Target, holo-[acyl-carrier-protein] synthase from Thermodesulfovibrio: MIEGIGVDIVAIERIKKMYEKFGRKFLERLFTEKEINYSFNHSNPFPHLAARFAAKEAIIKALKKPDGLNLKDIEIINSSDGSPVVKIGKIYNKKIFLSISHEKTHTVALALVVDVKS

Starting minibinder: MLEKAERLAEDLAENPENMTRKERKRKAKKALRSFKKAKKEAEENGGAEEYERRKRTISRRVDFAMMEKGEEHPEIAEDLLDFLSEL

The two are predicted to dock like this:
């Protein structure tokens, strides 16, 4: 049963400007070490950071009760085939499906939360 | 009490542009003191998990406000980031 759907769009420049102003202190509010390291292994890290931020926002919107979740509690990693995978601690009886797309200036994320009950 | 701390942090998140920078920093200091008191009370009364859950929820709301205001109001984003870093 679908619990909710969330969509979010993020201007990549918004993430870049915040990083230029506030540095790593800003990144550590929103992203895990794995997410930061993955993004900075690319020549341009900002599309990857923006994608993760958009994904986290979409997931929060899709959850009916996101109580107790901080942005760092939601970790977006890539599986071996390159697709995004969501890691969230202490989410029971739910599956989260995530799709991310981007172009030069913006990224969009869609999250579908499915309640898996018996 | 955690309810006072949450209310102060909600004010910072919901209408930060309706305050001067001095007022925002003063409210942030008051909120931080209230969170410290609430944490000590929760640890003494076995409520540490509930305290952390509610703190994470309100921190997320302030994170979103920081990102929402950061492009047009970088001074607000700075003040919110400073609050979050001390929380």

All structures and binding outcomes described here are computed predictions, not experimental measurements.

## Candidate 1

Relative to the starting design, Ser59→Glu + Phe64→Leu gives a better predicted binder. Both positions lie in binder helix 3. Ser59 only grazes the target, whereas the longer Glu59 hydrogen-bonds to target Asn70. Leu64 keeps the phenylalanine's packing against target Glu57 and Leu71 and exchanges Ile60 for Phe53. Their contributions cannot be separated here, and both replacements are carried forward.

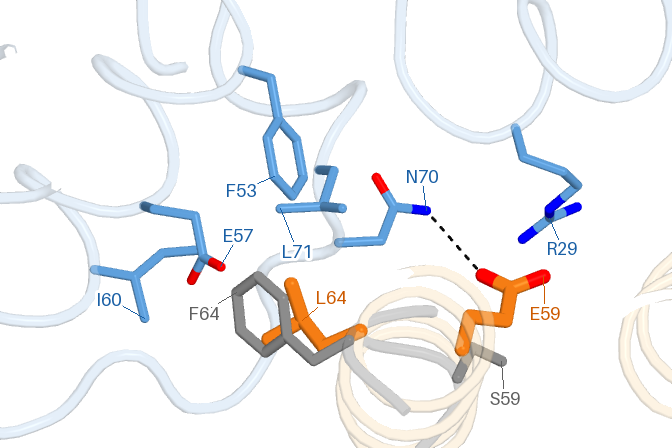
Phe64→Leu and Ser59→Glu, with old side chains in gray, new ones in orange, and target residues including Phe53, Glu57, Asn70 and Leu71 in blue. Here and below, any dashes link polar atoms that lie close in one sampled model; the text goes by what most predictions agree on, which may be fewer bonds.

## Candidate 2

Consider Arg60→Phe + Leu81→Ile, which is predicted to hurt binding severely. In binder helix 3, Arg60 hydrogen-bonds to the backbone of target loop residues Pro66 and Leu69. Phenylalanine cannot donate these bonds and retains only packing against target Ile60 and Leu71. In helix 4, Ile81 still meets target Phe22 and Lys25 but loses Arg29. Either loss may contribute, and neither replacement is kept.

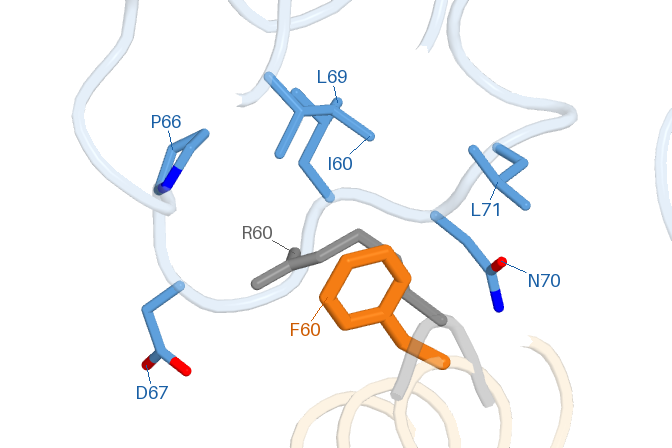
Arg60→Phe beside target Ile60, Pro66, Leu69 and Leu71.

## Candidate 3

The computed affinity of the Leu64→Trp variant is lower than that of the best design so far. Tryptophan gains a hydrogen bond to target Glu57 but gives up leucine's contacts with Phe53 and Leu71. The indole is probably too bulky to settle against this hydrophobic patch, and Leu64 stays.

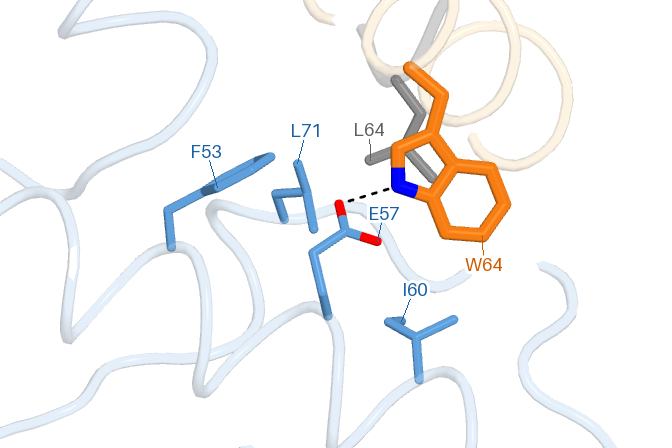
Leu64→Trp with target Phe53, Glu57, Ile60 and Leu71.

## Candidate 4

Pro74→Ala + Leu81→Pro appears highly detrimental to predicted binding. Binder position 74 is peripheral with either side chain. Leu81, however, rests against target Phe22, Lys25 and Arg29, and Pro81 holds no stable contact. Lacking an amide hydrogen, proline may also distort helix 4. The pair is discarded.

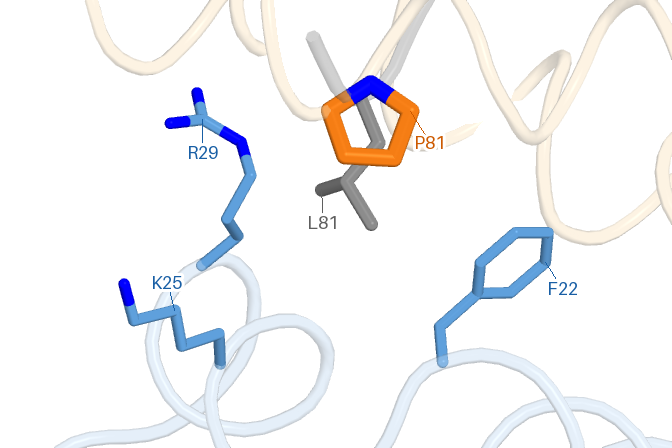
Leu81→Pro with target Phe22, Lys25 and Arg29.

## Candidate 5

Relative to the best design so far, Arg60→Phe + Asp63→Glu + Leu81→Glu gives a far poorer predicted binder. The original residues supply hydrogen bonds to the target loop backbone, a salt bridge to target Arg29 and packing around target Phe22, respectively. The variant cannot be placed reliably on the target, so there are no new contacts to interpret. It is not retained.

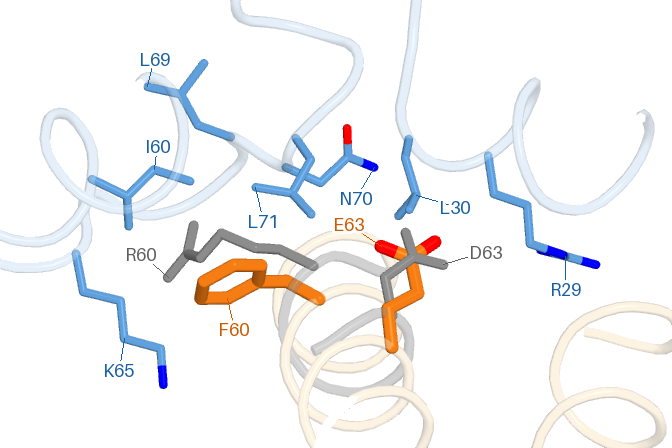
Arg60→Phe and Asp63→Glu with target Arg29, Leu30, Ile60 and Leu71.

## Candidate 6

Next is Arg56→Tyr + Arg60→Phe + Leu84→Val, which is expected to hurt binding. In binder helix 3, Tyr56 lies against target Asn70 but lacks arginine's salt bridge to Asp73 and hydrogen bond to the Gly68 backbone. Phe60 again forfeits its predecessor's backbone bonds, while Val84 in helix 4 preserves contact with target Arg29. A looser hold on the target loop is a plausible cause, and the set is dropped.

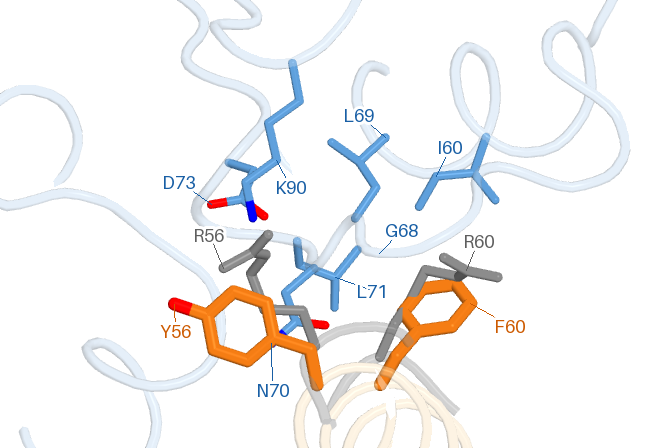
Arg60→Phe and Arg56→Tyr near target Ile60, Gly68, Asn70 and Asp73.

## Candidate 7

The modelled affinity of the Met66→Leu variant is about the same as that of the best design so far. From binder helix 3, leucine still covers target Met18 and Phe26, although it no longer reaches Arg29. A similarly sized hydrophobic side chain seems sufficient. Met66 is retained.

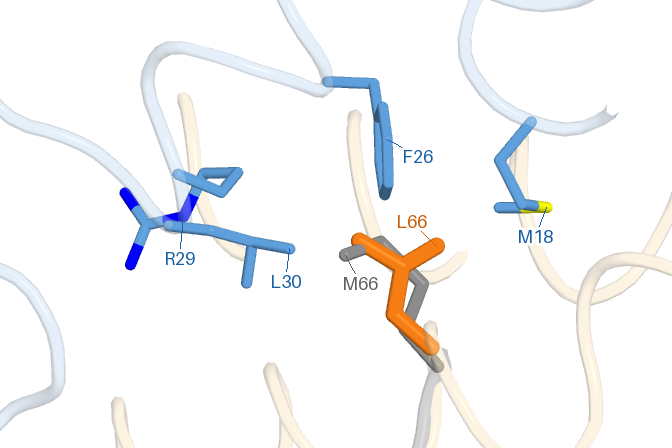
Met66→Leu with target Met18, Phe26, Arg29 and Leu30.

## Candidate 8

Arg56→Tyr + Leu84→Phe appears strongly detrimental to computed binding. Tyr56 trades arginine's polar bonds for packing alone, against target Gly68, Asn70 and Lys90. Phe84 contacts target Arg29 as leucine does. Elsewhere, binder Met67 loses target Met18 and binder Glu78 loses target Phe22. The rings may shift the binder, but the contacts do not clearly explain so large a decline. Neither is kept.

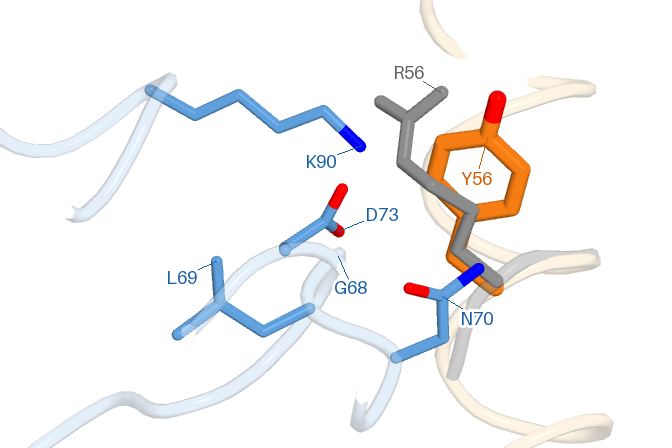
Arg56→Tyr with target Gly68, Asn70, Asp73 and Lys90.

## Candidate 9

Compared with the best design so far, Glu59→Pro + Leu64→Ile yields a much poorer predicted binder. Pro59 loses the hydrogen bond to target Asn70 and may bend helix 3. Ile64 merely brushes target Glu57 and leaves Phe53 and Leu71, perhaps because its β-branched shape fits less well than leucine. Both are rejected.

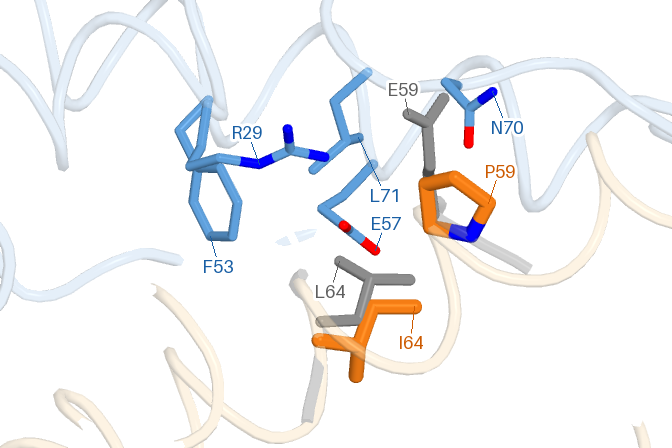
Leu64→Ile and Glu59→Pro with target Phe53, Glu57, Asn70 and Leu71.

## Candidate 10

Consider Glu68→Ala + Lys69→Val + Leu84→Gly, which is predicted to help binding. In binder helix 3, neither Glu68 nor Lys69 has a lasting target contact; Ala68 just reaches target Arg14, and Val69 remains uninvolved. Gly84 replaces side-chain packing against target Arg29 with a hydrogen bond from its own backbone. Binder Met67 also gains packing and a backbone hydrogen bond with target Arg14. Smaller side chains may let the backbone approach these arginines, although no single replacement can be credited. All three are carried forward.

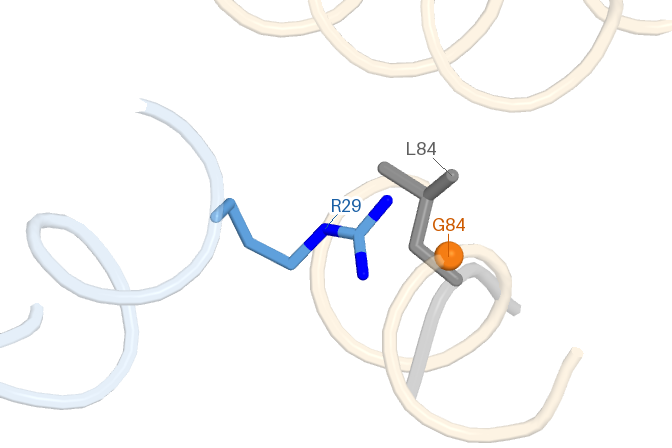
Leu84→Gly beside target Arg29.

## Candidate 11

The predicted affinity of the Arg60→Glu variant is lower than that of the best design so far. Glutamate only skims the site that arginine fills. Shorter and negatively charged, it cannot donate hydrogen bonds to the backbone carbonyls of target Pro66 and Leu69, which likely explains the decline. Arg60 stays.

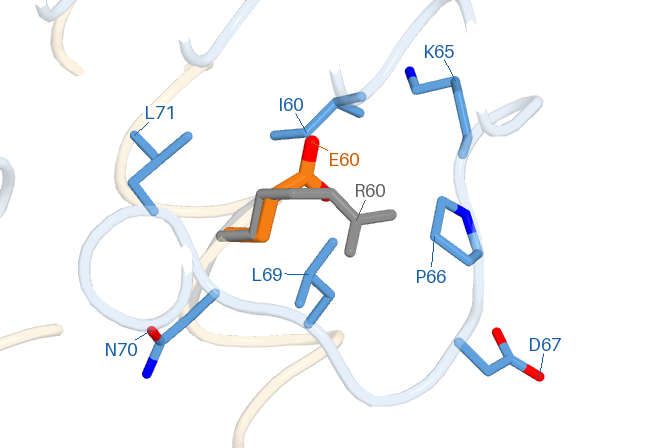
Arg60→Glu with target Ile60, Pro66, Leu69 and Leu71.

## Candidate 12

Arg56→Asp + Thr57→Val + Ser85→Tyr appears very detrimental to modelled binding. Asp56 bonds with target Asn70 and Lys90 but puts a negative charge beside Asp73, arginine's former partner. Val57, which lacks threonine's hydroxyl, loses the hydrogen bond to the target Gly68 backbone. In helix 4, Tyr85 engages target Lys25 and Arg29, which serine hardly reaches. The costs on helix 3 may outweigh these gains, and the set is discarded.

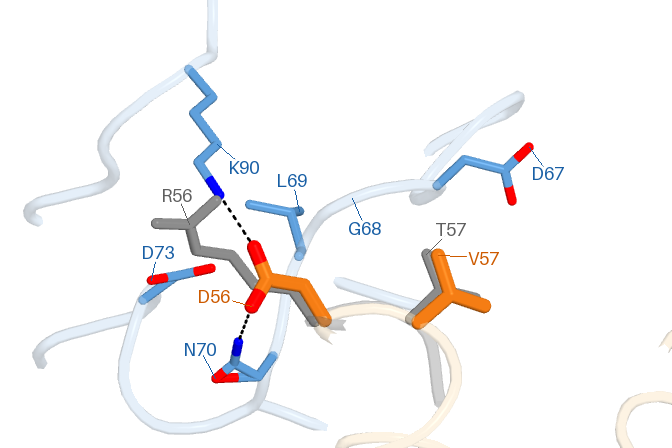
Arg56→Asp and Thr57→Val with target Gly68, Asn70, Asp73 and Lys90.

## Candidate 13

Relative to the best design so far, Met66→Val + Met67→Tyr makes a poorer predicted binder. The shorter Val66 keeps target Phe26 but loses Met18. Tyr67 retains target Arg14 and Phe53 and adds Ile15, yet abandons Met18, Phe26 and Leu30. Longer aliphatic or otherwise flexible side chains probably follow this hydrophobic surface more closely. Both methionines remain.

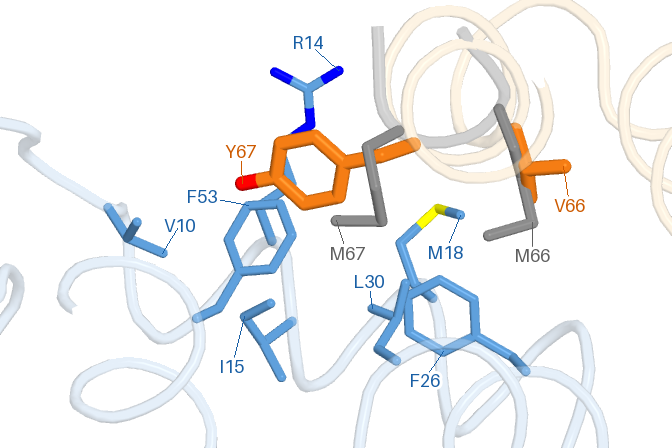
Met67→Tyr and Met66→Val with target Arg14, Met18, Phe26, Leu30 and Phe53.

## Candidate 14

Next is Asp63→Glu, which is predicted to hurt binding. Glutamate preserves the salt bridge to target Arg29 and the packing against Arg29 and Leu30, and adds contact with Leu71, including a hydrogen bond to its backbone. Binder Arg56 loses target Asn70, but overall the contacts do not account for the result. Asp63 is kept.

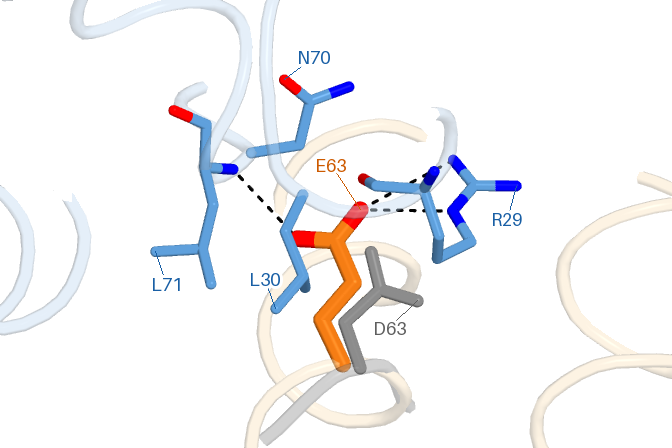
Asp63→Glu with target Arg29, Leu30, Asn70 and Leu71.

## Candidate 15

The expected affinity of the Arg53→Thr variant roughly matches that of the best design so far. In binder helix 3, Arg53 leans against target Gly68; threonine does likewise and also touches Asp67. The long, charged side chain thus seems dispensable, but the replacement is not adopted.

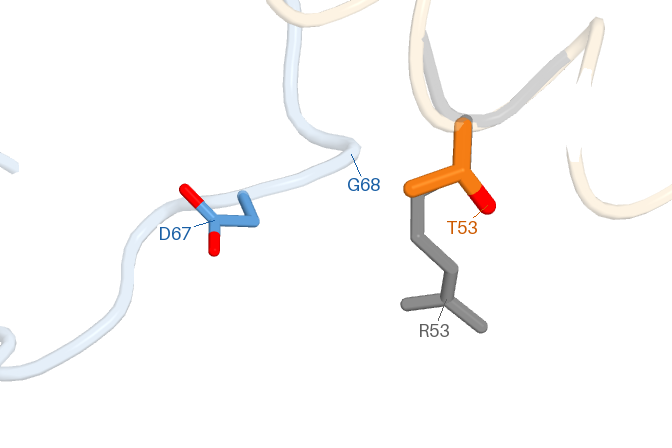
Arg53→Thr beside target Asp67 and Gly68.

## Candidate 16

Glu71→Pro appears beneficial to predicted binding. In the loop between binder helices 3 and 4, Glu71 makes only glancing contact with target Lys21. Pro71 nestles against Arg14, Lys17, Met18 and Lys21 on a target helix. Target Arg14 loses its packing with binder Met67 but gains a hydrogen bond to the binder's Ala68 backbone and a salt bridge to its Glu72. Proline plausibly both stiffens the loop and offers a compact nonpolar surface. It is carried forward.

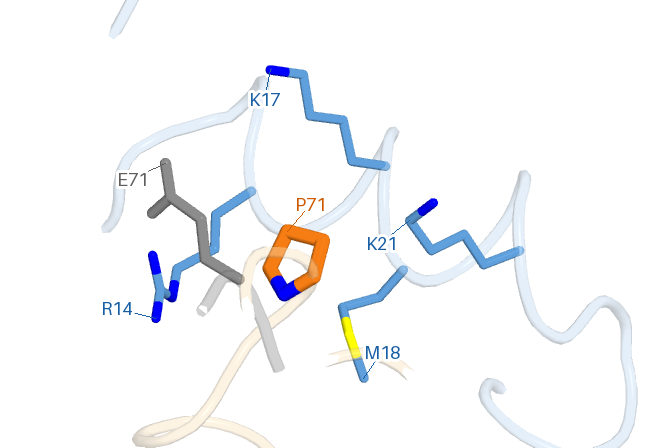
Glu71→Pro with target Arg14, Lys17, Met18 and Lys21.

## Candidate 17

Against the best design so far, Glu59→Leu produces a poorer predicted binder. Leucine cannot reproduce the hydrogen bond to target Asn70 and scarcely meets the target, suggesting that this site rewards a polar partner. Binder Gly84 also loses its bond to target Arg29. Glu59 stays.

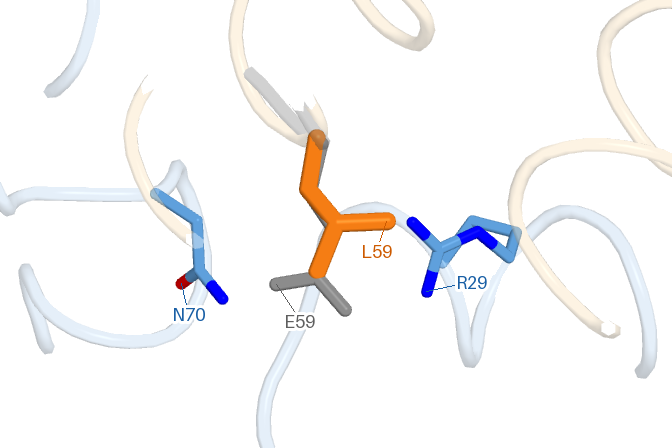
Glu59→Leu with target Arg29 and Asn70.

## Candidate 18

Consider Arg60→Leu, which is computed to weaken binding. Leucine maintains packing against target Ile60 and Leu71 but loses Pro66 and Leu69, backbone hydrogen bonds included. Phenylalanine and glutamate lack the same bonds, supporting the inference that they underlie the preference for arginine. Arg60 is retained.

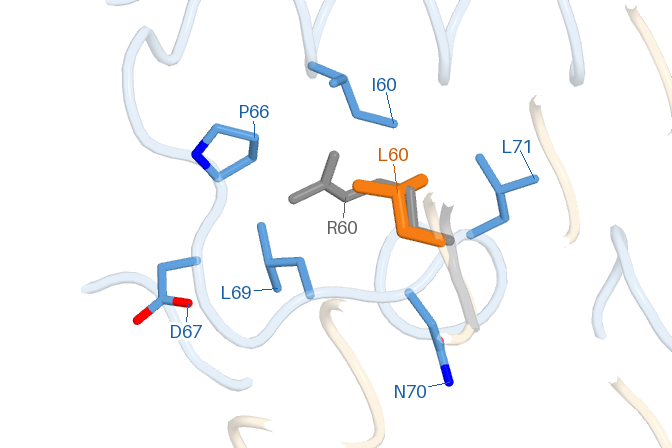
Arg60→Leu with target Ile60, Pro66, Leu69 and Leu71.

## Candidate 19

The predicted affinity of the Arg56→Gln variant is about equal to that of the best design so far. Arg56 forms a salt bridge with target Asp73 but sits near the like charge of Lys90. Glutamine gives up the bridge, keeps contact with target Gly68 and hydrogen-bonds to Lys90, so the changes may cancel. The replacement is not adopted.

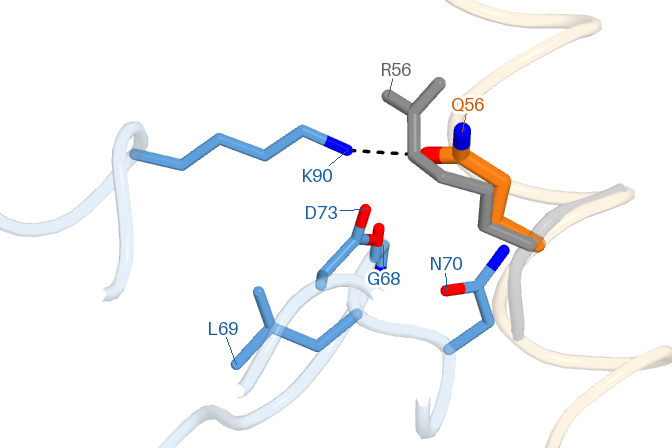
Arg56→Gln with target Gly68, Asn70, Asp73 and Lys90.

## Final design

The overall best design is candidate 16: MLEKAERLAEDLAENPENMTRKERKRKAKKALRSFKKAKKEAEENGGAEEYERRKRTIERRVDLAMMAVGPEHPEIAEDLLDFGSEL

It carries Ser59→Glu + Phe64→Leu + Glu68→Ala + Lys69→Val + Glu71→Pro + Leu84→Gly. It is predicted to bind far better than the starting design, with a confidently modelled interface.

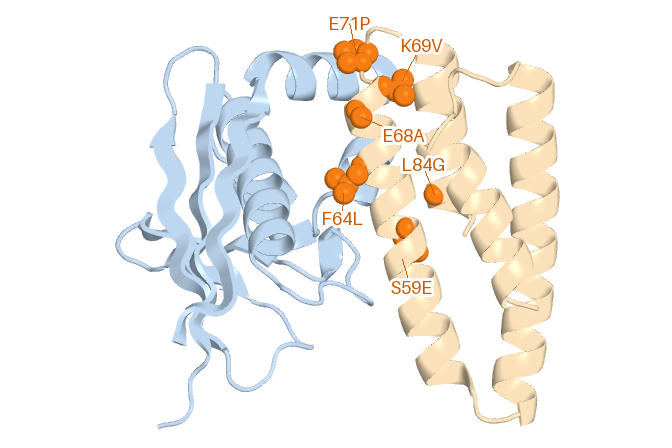
The final complex, with the target in pale blue, the binder in pale orange and side chains that differ from the start as orange spheres.

## What the predictions favor

Along the target loop from Pro66 to Asn70, the predictions favor hydrogen-bonding side chains on binder helix 3. Arg60, which addresses the loop backbone, has the clearest support, followed by Glu59 opposite target Asn70. Binder Thr57 also bonds to this loop, although its contribution is not isolated. At binder position 63, aspartate is preferred to glutamate as the partner of target Arg29.

The target's hydrophobic surface, including Met18, Phe22, Phe26 and Phe53, is best matched by binder Leu64, methionine or leucine at 66, Met67 and Leu81. Proline is favored at binder loop position 71, against the target helix bearing Arg14. Small residues at binder positions 68 and 84 accompany backbone bonds to target arginines, but are supported only jointly with Val69. Binder position 53 tolerates threonine, and 56 tolerates glutamine.

The predictions argue against removing the hydrogen-bonding groups at binder positions 59 and 60, lengthening Asp63 or placing tryptophan at 64. On evidence from combined replacements only, they also disfavor tyrosine or aspartate at 56, valine at 66 with tyrosine at 67, and proline at helical positions 59 and 81.